Student: The target is a MarR family winged helix-turn-helix transcriptional regulator from Actinomycetes. Its site is a mostly helical surface mixing hydrophobic and polar side chains.

Target sequence: MTAMTPARTEPDLSFLLDHTSHVLRTQMSAALAEIGLTARMHCVLVHALEGERTQIQLAEIGDMDKTTMVVTVDALEKAGLAERRPSSTDRRARIIAVTDEGARRS

Starting minibinder, 94 residues: SLFIRWYRAMDLIKKLKKHAAKSLDDEEVEELAELAKSFLDFFAAFPDFDDDSPAEDFKELKENLKERLEAFIEKTNDPELKEIFKEILFLLFN

Folding the sequences together gives this model.
Amino acid sequence: MTAMTPARTEPDLSFLLDHTSHVLRTQMSAALAEIGLTARMHCVLVHALEGERTQIQLAEIGDMDKTTMVVTVDALEKAGLAERRPSSTDRRARIIAVTDEGARRS
Amino acid sequence: SLFIRWYRAMDLIKKLKKHAAKSLDDEEVEELAELAKSFLDFFAAFPDFDDDSPAEDFKELKENLKERLEAFIEKTNDPELKEIFKEILFLLFN
Repeated sequence: MTAMTPARTEPDLSFLLDHTSHVLRTQMSAALAEIGLTARMHCVLVHALEGERTQIQLAEIGDMDKTTMVVTVDALEKAGLAERRPSSTDRRARIIAVTDEGARRS
Repeated sequence: SLFIRWYRAMDLIKKLKKHAAKSLDDEEVEELAELAKSFLDFFAAFPDFDDDSPAEDFKELKENLKERLEAFIEKTNDPELKEIFKEILFLLFN
């Protein structure tokens, strides 16, 4: 009985979809690293391009704590891909503006 | 913008996983499993990281994935799956 079925247990659909997502994430992270980006940097670029967003909003979207978000935005500014700008309506809030180069890489 | 398309494709795969956790008939599960295998082959080969990779192998995998996506979209009776795969097709091939 066991020789007929358990060794032939096909990956179920859930496993195939999880593995596909993992493979895609791994390949994308490796490709991003070749151009000097982490997945977190790319996530910030993508969502900042979707609309005006504060640093706090982007941290929430990317599930980043404050320290990680600061480091990520610092890396983006250093690479010339994004800039912090103060919000015109809330001076304590900063928006993240994507540069032309940042848009090309996202 | 290739990365943004791939990023959004990952999001669509997450939606697909949620949908597949619902009841699907045996034929839909089999077809989706075969499509997922085609996704694995394609994404494992892409991007091409060196000049030694055969261009014909990648082109063949890309054509195969596109054909399977189009066939699945045509055949499926599940409107949510149809819309998910139409969006994936657009993101990967347009």

Tutor: All structures and binding outcomes here are computed predictions, not assay measurements. The binder starts with helices 1 and 2 against the target, and each candidate adds binder mutations to the running best.

Student: Is the candidate with K17L and L32P predicted to bind more tightly than the start?

Tutor: No, less tightly. Binder K17 originally forms a salt bridge with target D18, and binder L32 rests on target L13. Leucine cannot keep that bridge and proline may disrupt helix 2, but the candidate has no reliable pose to confirm either.

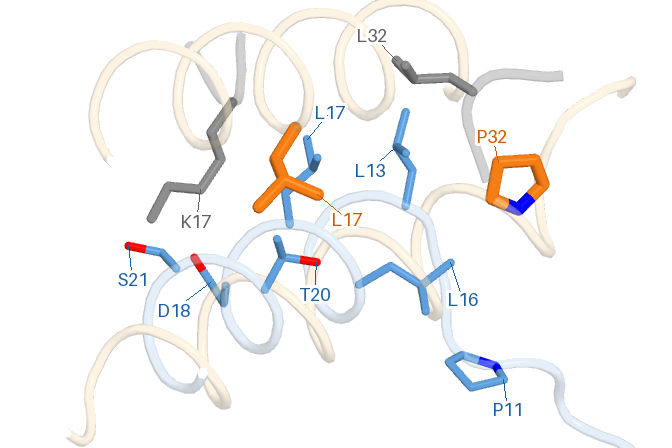
K17L and L32P overlaid on the earlier pose near target L13, L17 and D18, with old side chains gray, new ones orange and target residues blue. Here and below, any dashes link polar atoms that lie close in one sampled model; the discussion ignores those that don't recur across predictions.

Student: Do F3W, W6F and R8E bring about stronger predicted binding?

Tutor: No, binding weakens. Binder F3 and W6 cover a hydrophobic patch around target M28, while binder R8 pairs with target E50. Reversing that charge could cause repulsion, and the new rings may fit poorly, though their placement is uncertain.

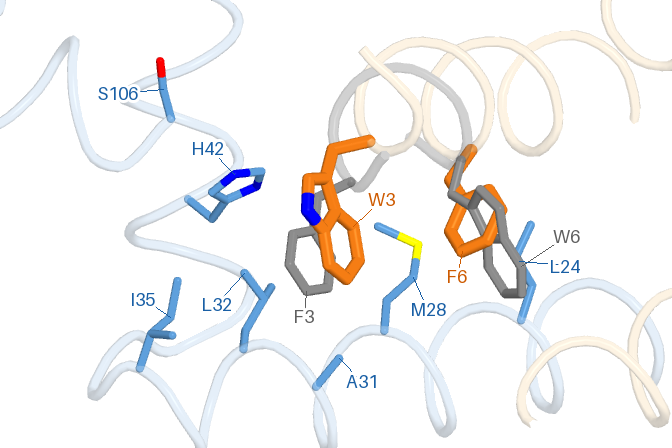
F3W and W6F near target L24, M28, L32 and H42.

Student: How is modelled binding affected by F3Y and K17H?

Tutor: Negatively. Tyrosine adds a hydroxyl where binder F3 meets target L32 and I35, and mostly neutral histidine is a poor substitute for lysine beside target D18. Without a dependable pose, both remain guesses.

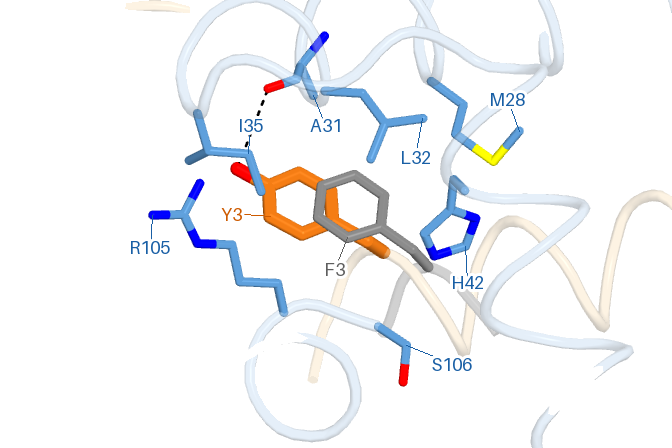
F3Y near target M28, A31, L32 and I35.

Student: Do Y7V, M10V and L40S cost us any predicted binding?

Tutor: Yes, some is lost, so the start remains the running best. Binder Y7 hydrogen-bonds to target H47, M10 lies against target L24, R25 and M28, and L40 against target H19, T20 and V23. Shorter replacements probably cover less, although the new arrangement is unresolved.

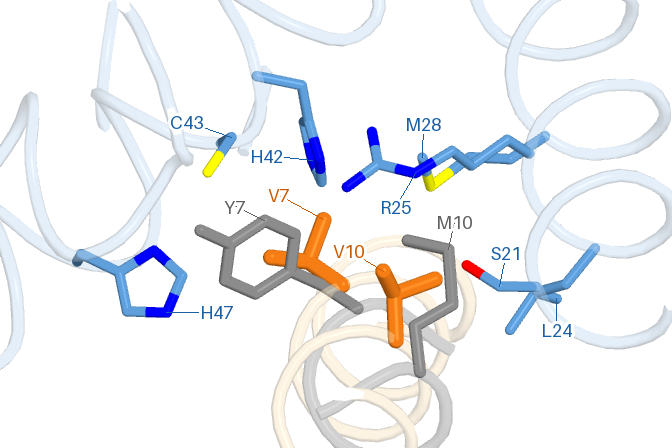
Y7V and M10V near target L24, M28, H42 and H47.

Student: Does predicted binding survive F3L and I4R intact?

Tutor: Yes, and it improves greatly, making this the running best. Binder L3 keeps only target L32 from phenylalanine's broad patch. Binder I4 had touched target V46 and shared a backbone hydrogen bond with target S106; R4 hydrogen-bonds to target S106 and the backbone of A103. Arginine's reach and donor groups may suit that edge, but neither mutation is tested alone.

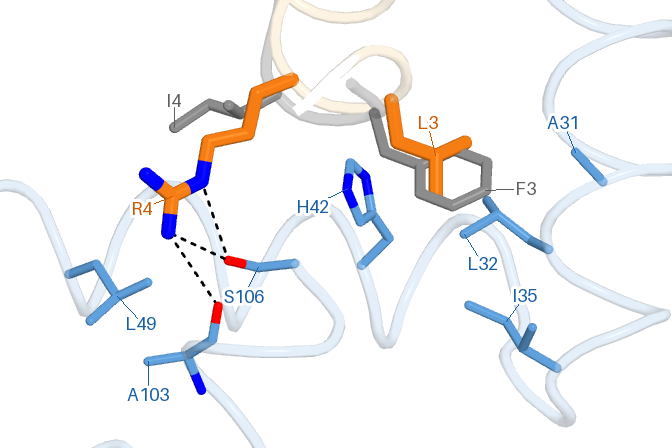
F3L and I4R near target L32, A103 and S106.

Student: Is the candidate with R4I, A33W and L40T expected to bind more tightly than the running best?

Tutor: No, far less tightly. Binder W33 reaches target E10, P11 and L16, and T40 trades contact with target H19 for a hydrogen bond to target T20. However, I4 loses arginine's hydrogen bonds and only grazes the surface, which may outweigh those additions.

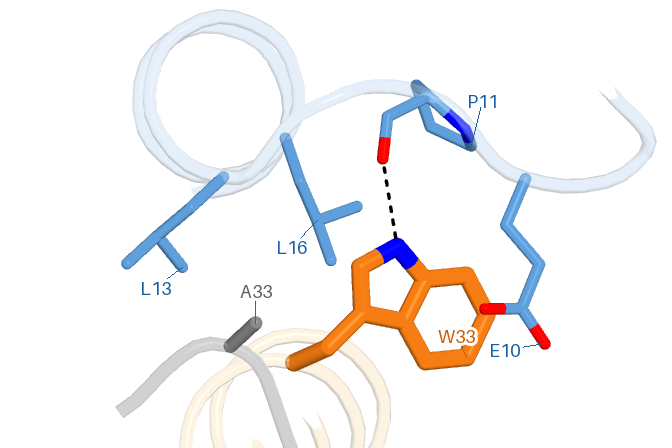
A33W near target E10, P11, L13 and L16.

Student: Do M10F and L40F strengthen computed binding?

Tutor: No, it weakens. Binder F10 keeps target L24 and exchanges target R25 for S21 and M28, while F40 meets target H19 and V23 as leucine did. Binder K17 also loses packing against target D18. Rigid rings may fit less comfortably, but the contacts give no clear cause.

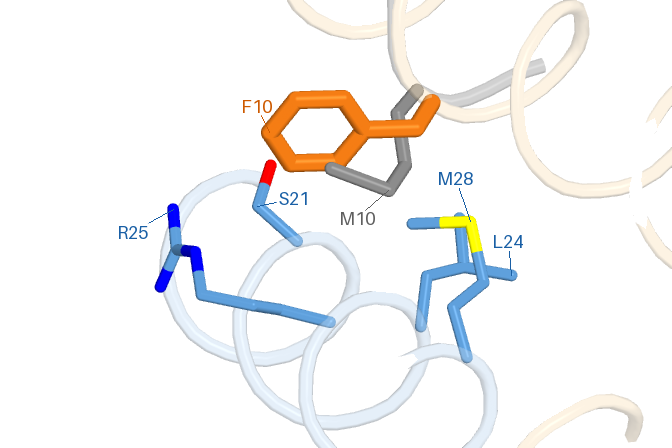
M10F near target S21, L24, R25 and M28.

Student: How is predicted binding affected by D11E, A36V and F43L?

Tutor: Positively, and all three carry forward. Binder E11 hydrogen-bonds to target H47, where the shorter aspartate had no stable contact. V36 adds target L17 to alanine's contact with target L16. L43 shifts from target T20 to V23, keeping target L24 and a backbone hydrogen bond to target Q27. Extra reach and snugger hydrophobic packing may both contribute.

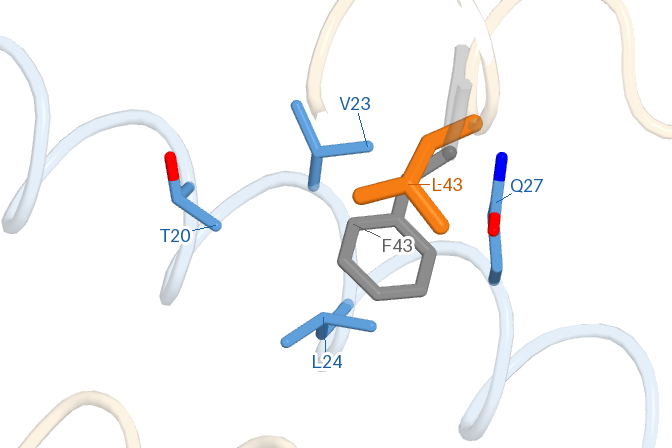
F43L near target T20, V23, L24 and Q27.

Student: Do M10R and I13W cost anything in modelled binding?

Tutor: No, binding roughly holds, and the running best stays. Binder R10 touches target L24, R25 and M28 as methionine did, plausibly through its hydrocarbon stem. W13 adds target S21 and L24 and a hydrogen bond to target L17's backbone, while binder A9 loses target L24. More contact need not bring a gain.

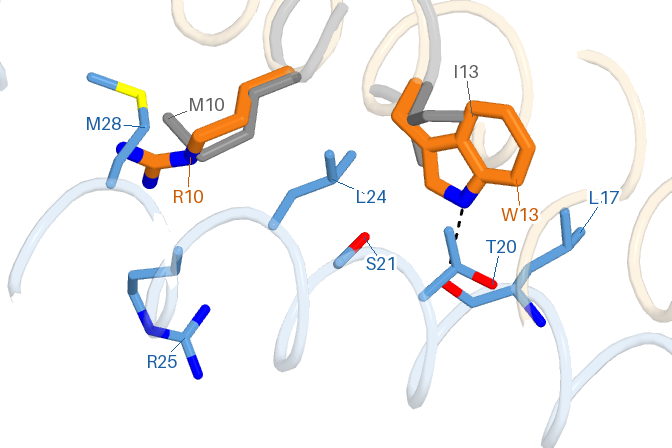
I13W and M10R near target L17, S21, L24 and R25.

Student: Does computed binding survive I13L and F49A?

Tutor: Yes, essentially intact, though neither is kept. Binder L13 retains target T20 but loses target L17, and A49 gives up the loop phenylalanine's contact with target A31. Those contacts appear dispensable here.

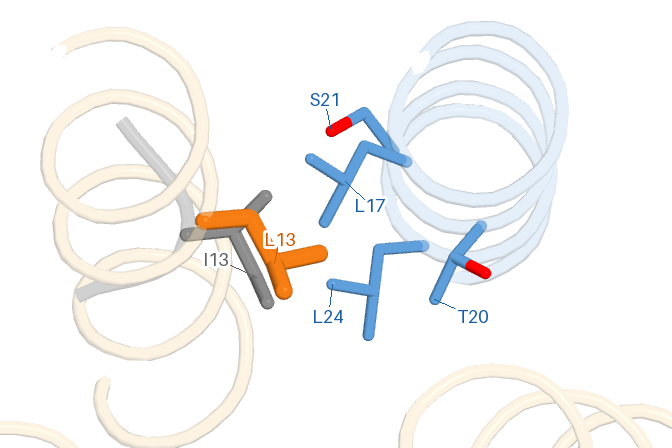
I13L near target L17, T20, S21 and L24.

Student: Is the candidate with R8Y and L92I predicted to bind more tightly?

Tutor: Yes, more tightly, and it becomes the running best. Binder R8 has no lasting contact by this stage, whereas Y8 lies against target V46 and E50 and hydrogen-bonds to the latter. A ring with a hydroxyl suits such a mixed surface. Binder position 92, in helix 4, makes no stable contact either way, so Y8 is the likelier contributor, though it is not isolated.

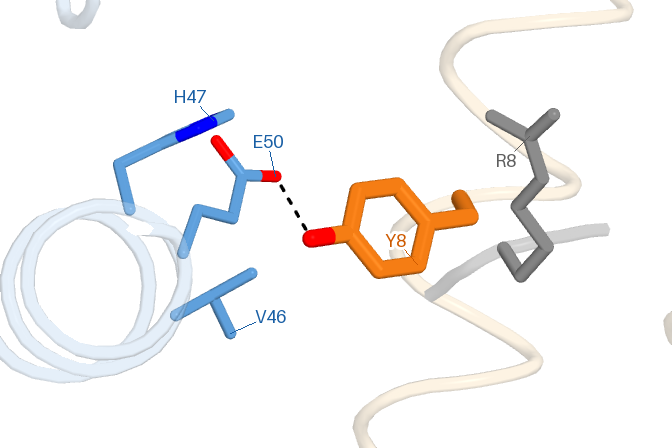
R8Y near target V46, H47 and E50.

Student: Do W6M, Y7L and K17Y bring about stronger modelled binding?

Tutor: No, it weakens sharply, and no trustworthy pose emerges. The mutations remove two rings from target M28, along with the groups behind binder W6's hydrogen bond to target Q27, Y7's to target H47, and K17's salt bridge with target D18. That combined loss probably matters.

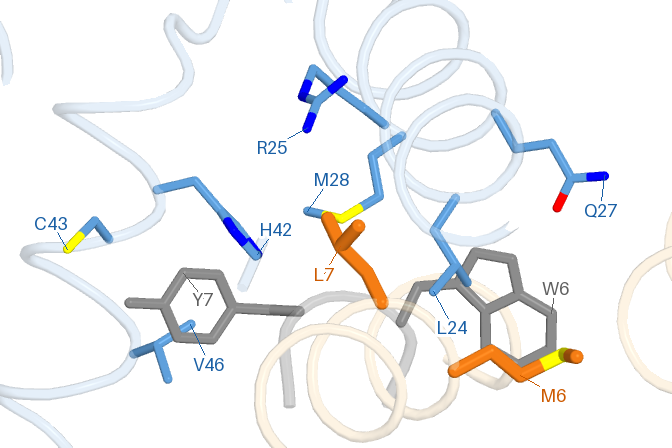
Y7L and W6M overlaid on the earlier pose near target L24, Q27, M28 and H42.

Student: How do S1W, R4F and A20V affect predicted binding?

Tutor: Very negatively. Binder W1 finds no steady partner, while V20 sits more fully against target L13 and L17 than alanine did. F4 still touches target S106, but hydrogen-bonds only backbone to backbone. Losing arginine's polar tip is one plausible cause.

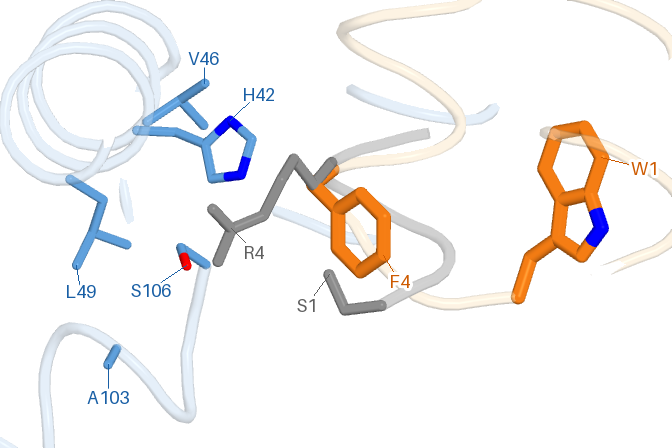
R4F and S1W near target V46, A103 and S106.

Student: Do Y7H and L16F cost us any computed binding?

Tutor: No, it holds about level, and the running best is unchanged. Binder H7 loses target M28 and H42 but keeps target C43, V46 and the hydrogen bond to H47. Binder F16 adds target L13 to its contact with target L17. The preserved bond may suffice, or gains elsewhere may offset the smaller ring.

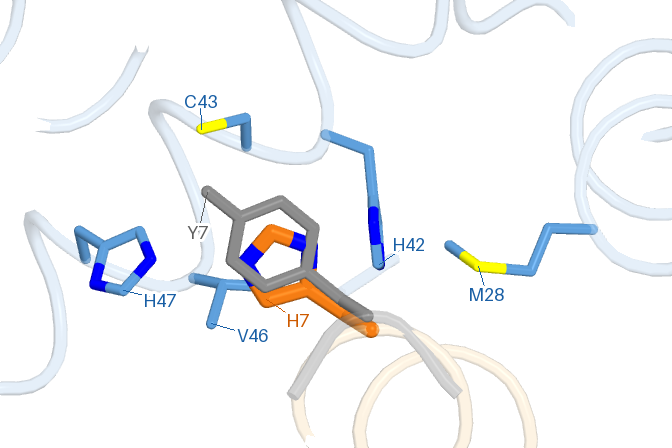
Y7H near target M28, C43, V46 and H47.

Student: Does predicted binding come through R4Q and A20G intact?

Tutor: No, it weakens. Binder Q4 still hydrogen-bonds to target S106, while G20 loses alanine's light touch on target L13 and L17. Binder W6 also loses its bond to target Q27. The missing charge could matter, as could glycine loosening helix 1.

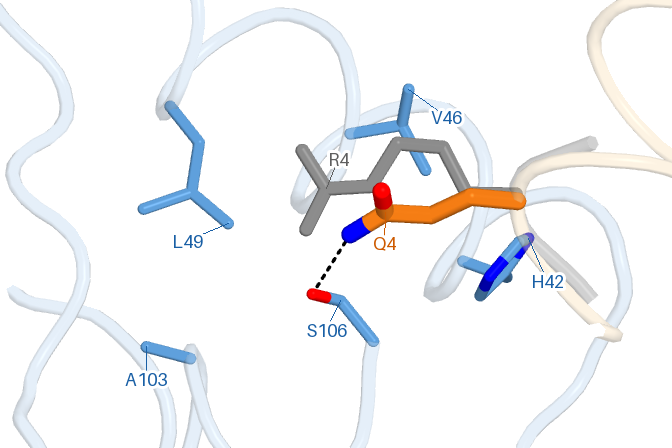
R4Q near target V46, A103 and S106.

Student: Is the candidate with K17R and L32M expected to bind more tightly?

Tutor: No, about as tightly, so it is not adopted. Binder R17 preserves the salt bridge with target D18 and adds target S14, and M32 touches target L13 as leucine did. Both conserve the original chemistry, which may explain the tie.

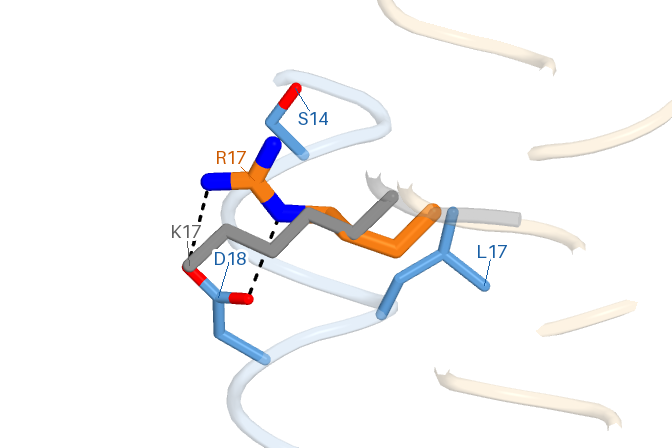
K17R near target S14, L17 and D18.

Student: Do I13H and L32Y produce stronger predicted binding?

Tutor: No, it becomes much weaker. Binder H13 adds hydrogen bonds to target S21 and the backbone of L17, and Y32 adds contact with target L17. Yet binder W6 and Y7 both lose target M28, and W6 loses its bond to target Q27. Burying polar groups may be costly, or may shift those rings.

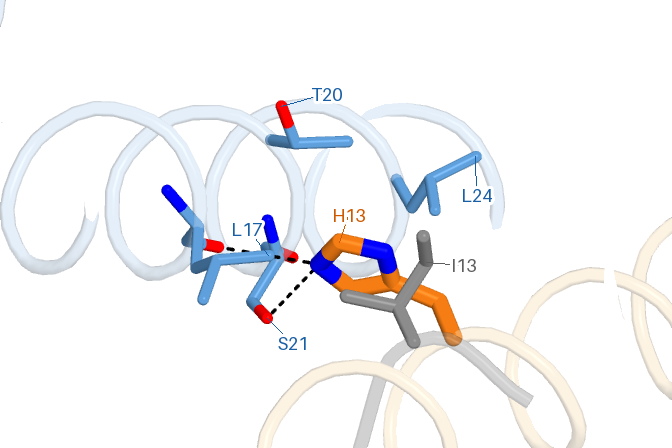
I13H near target L17, T20, S21 and L24.

Student: How is computed binding affected by L3I and L43R?

Tutor: Negatively. Binder I3 keeps leucine's partners and adds target M28. R43 hydrogen-bonds to target Q27 but gives up target L24, as does binder A9. A charge may be unwelcome beside that leucine, though the two mutations are not separated.

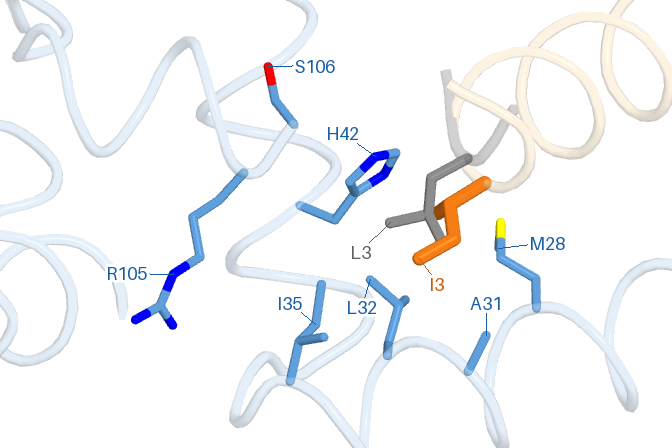
L3I near target M28, A31, L32 and H42.

Student: Do Y8H, L40D and L43F cost anything in predicted binding?

Tutor: Yes, a great deal. Binder H8 only brushes target V46 and E50, without tyrosine's hydrogen bond. D40 bonds to target H19 but abandons target V23, and F43 gains target T20 while losing the bond to target Q27. Poorer hydrophobic cover at binder positions 8 and 40 is a plausible cause.

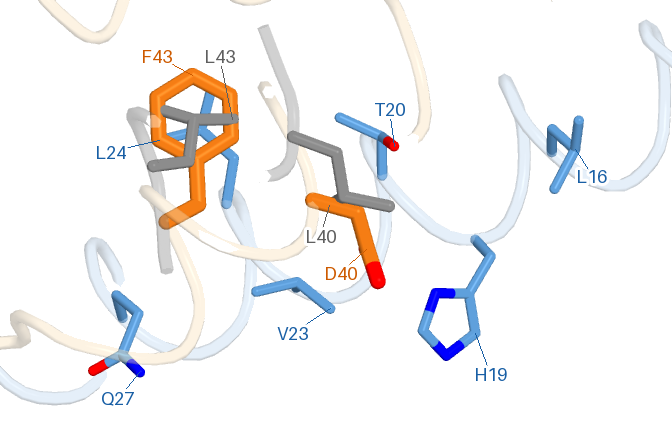
L43F and L40D near target H19, T20, V23 and L24.

Student: Which design comes out best overall?

Tutor: The one carrying F3L, I4R, R8Y, D11E, A36V, F43L and L92I. It is predicted to bind far better than the start, with a confidently modelled interface.

Final sequence: SLLRRWYYAMELIKKLKKHAAKSLDDEEVEELAELVKSFLDFLAAFPDFDDDSPAEDFKELKENLKERLEAFIEKTNDPELKEIFKEILFLIFN

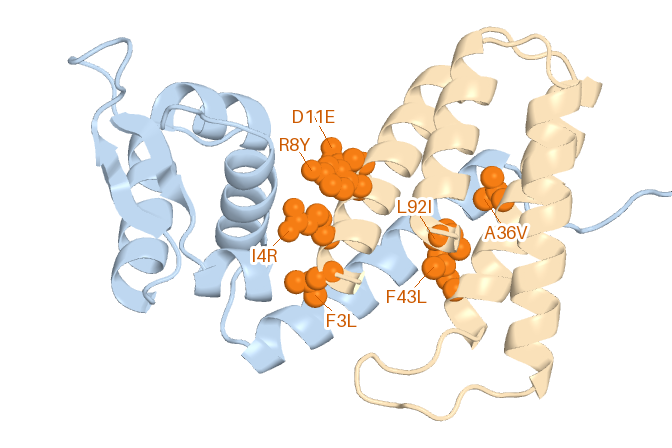
The whole final complex, with the target pale blue, the binder pale orange and side chains that differ from the start as orange spheres.

Student: What does this target want from a binder?

Tutor: The predictions favor two helices with a hydrophobic face and well-placed polar groups, although grouped mutations make each preference an inference. On binder helix 1, they favor L3 against target A31, L32 and H42, and arginine at position 4 reaching target S106. Binder W6, Y7 and Y8 supply rings that both pack and hydrogen-bond, the bonds going to target Q27, H47 and E50 respectively. Binder position 10 suits a long flexible chain, 13 a hydrophobic one, and 17 a positive charge facing target D18. Binder E11's bond to target H47 does not persist in the final model.

On helix 2, they favor aliphatic side chains: binder L32 against target L13, V36 against target L16 and L17, L40 against target H19 and V23, and L43 against target L24. They disfavor replacing binder R4 or L40, removing the rings at 6 and 7 together, placing a charge at 43, or putting proline or glycine into these helices. New contacts also seem a poor trade when they pull the binder's rings away from target M28.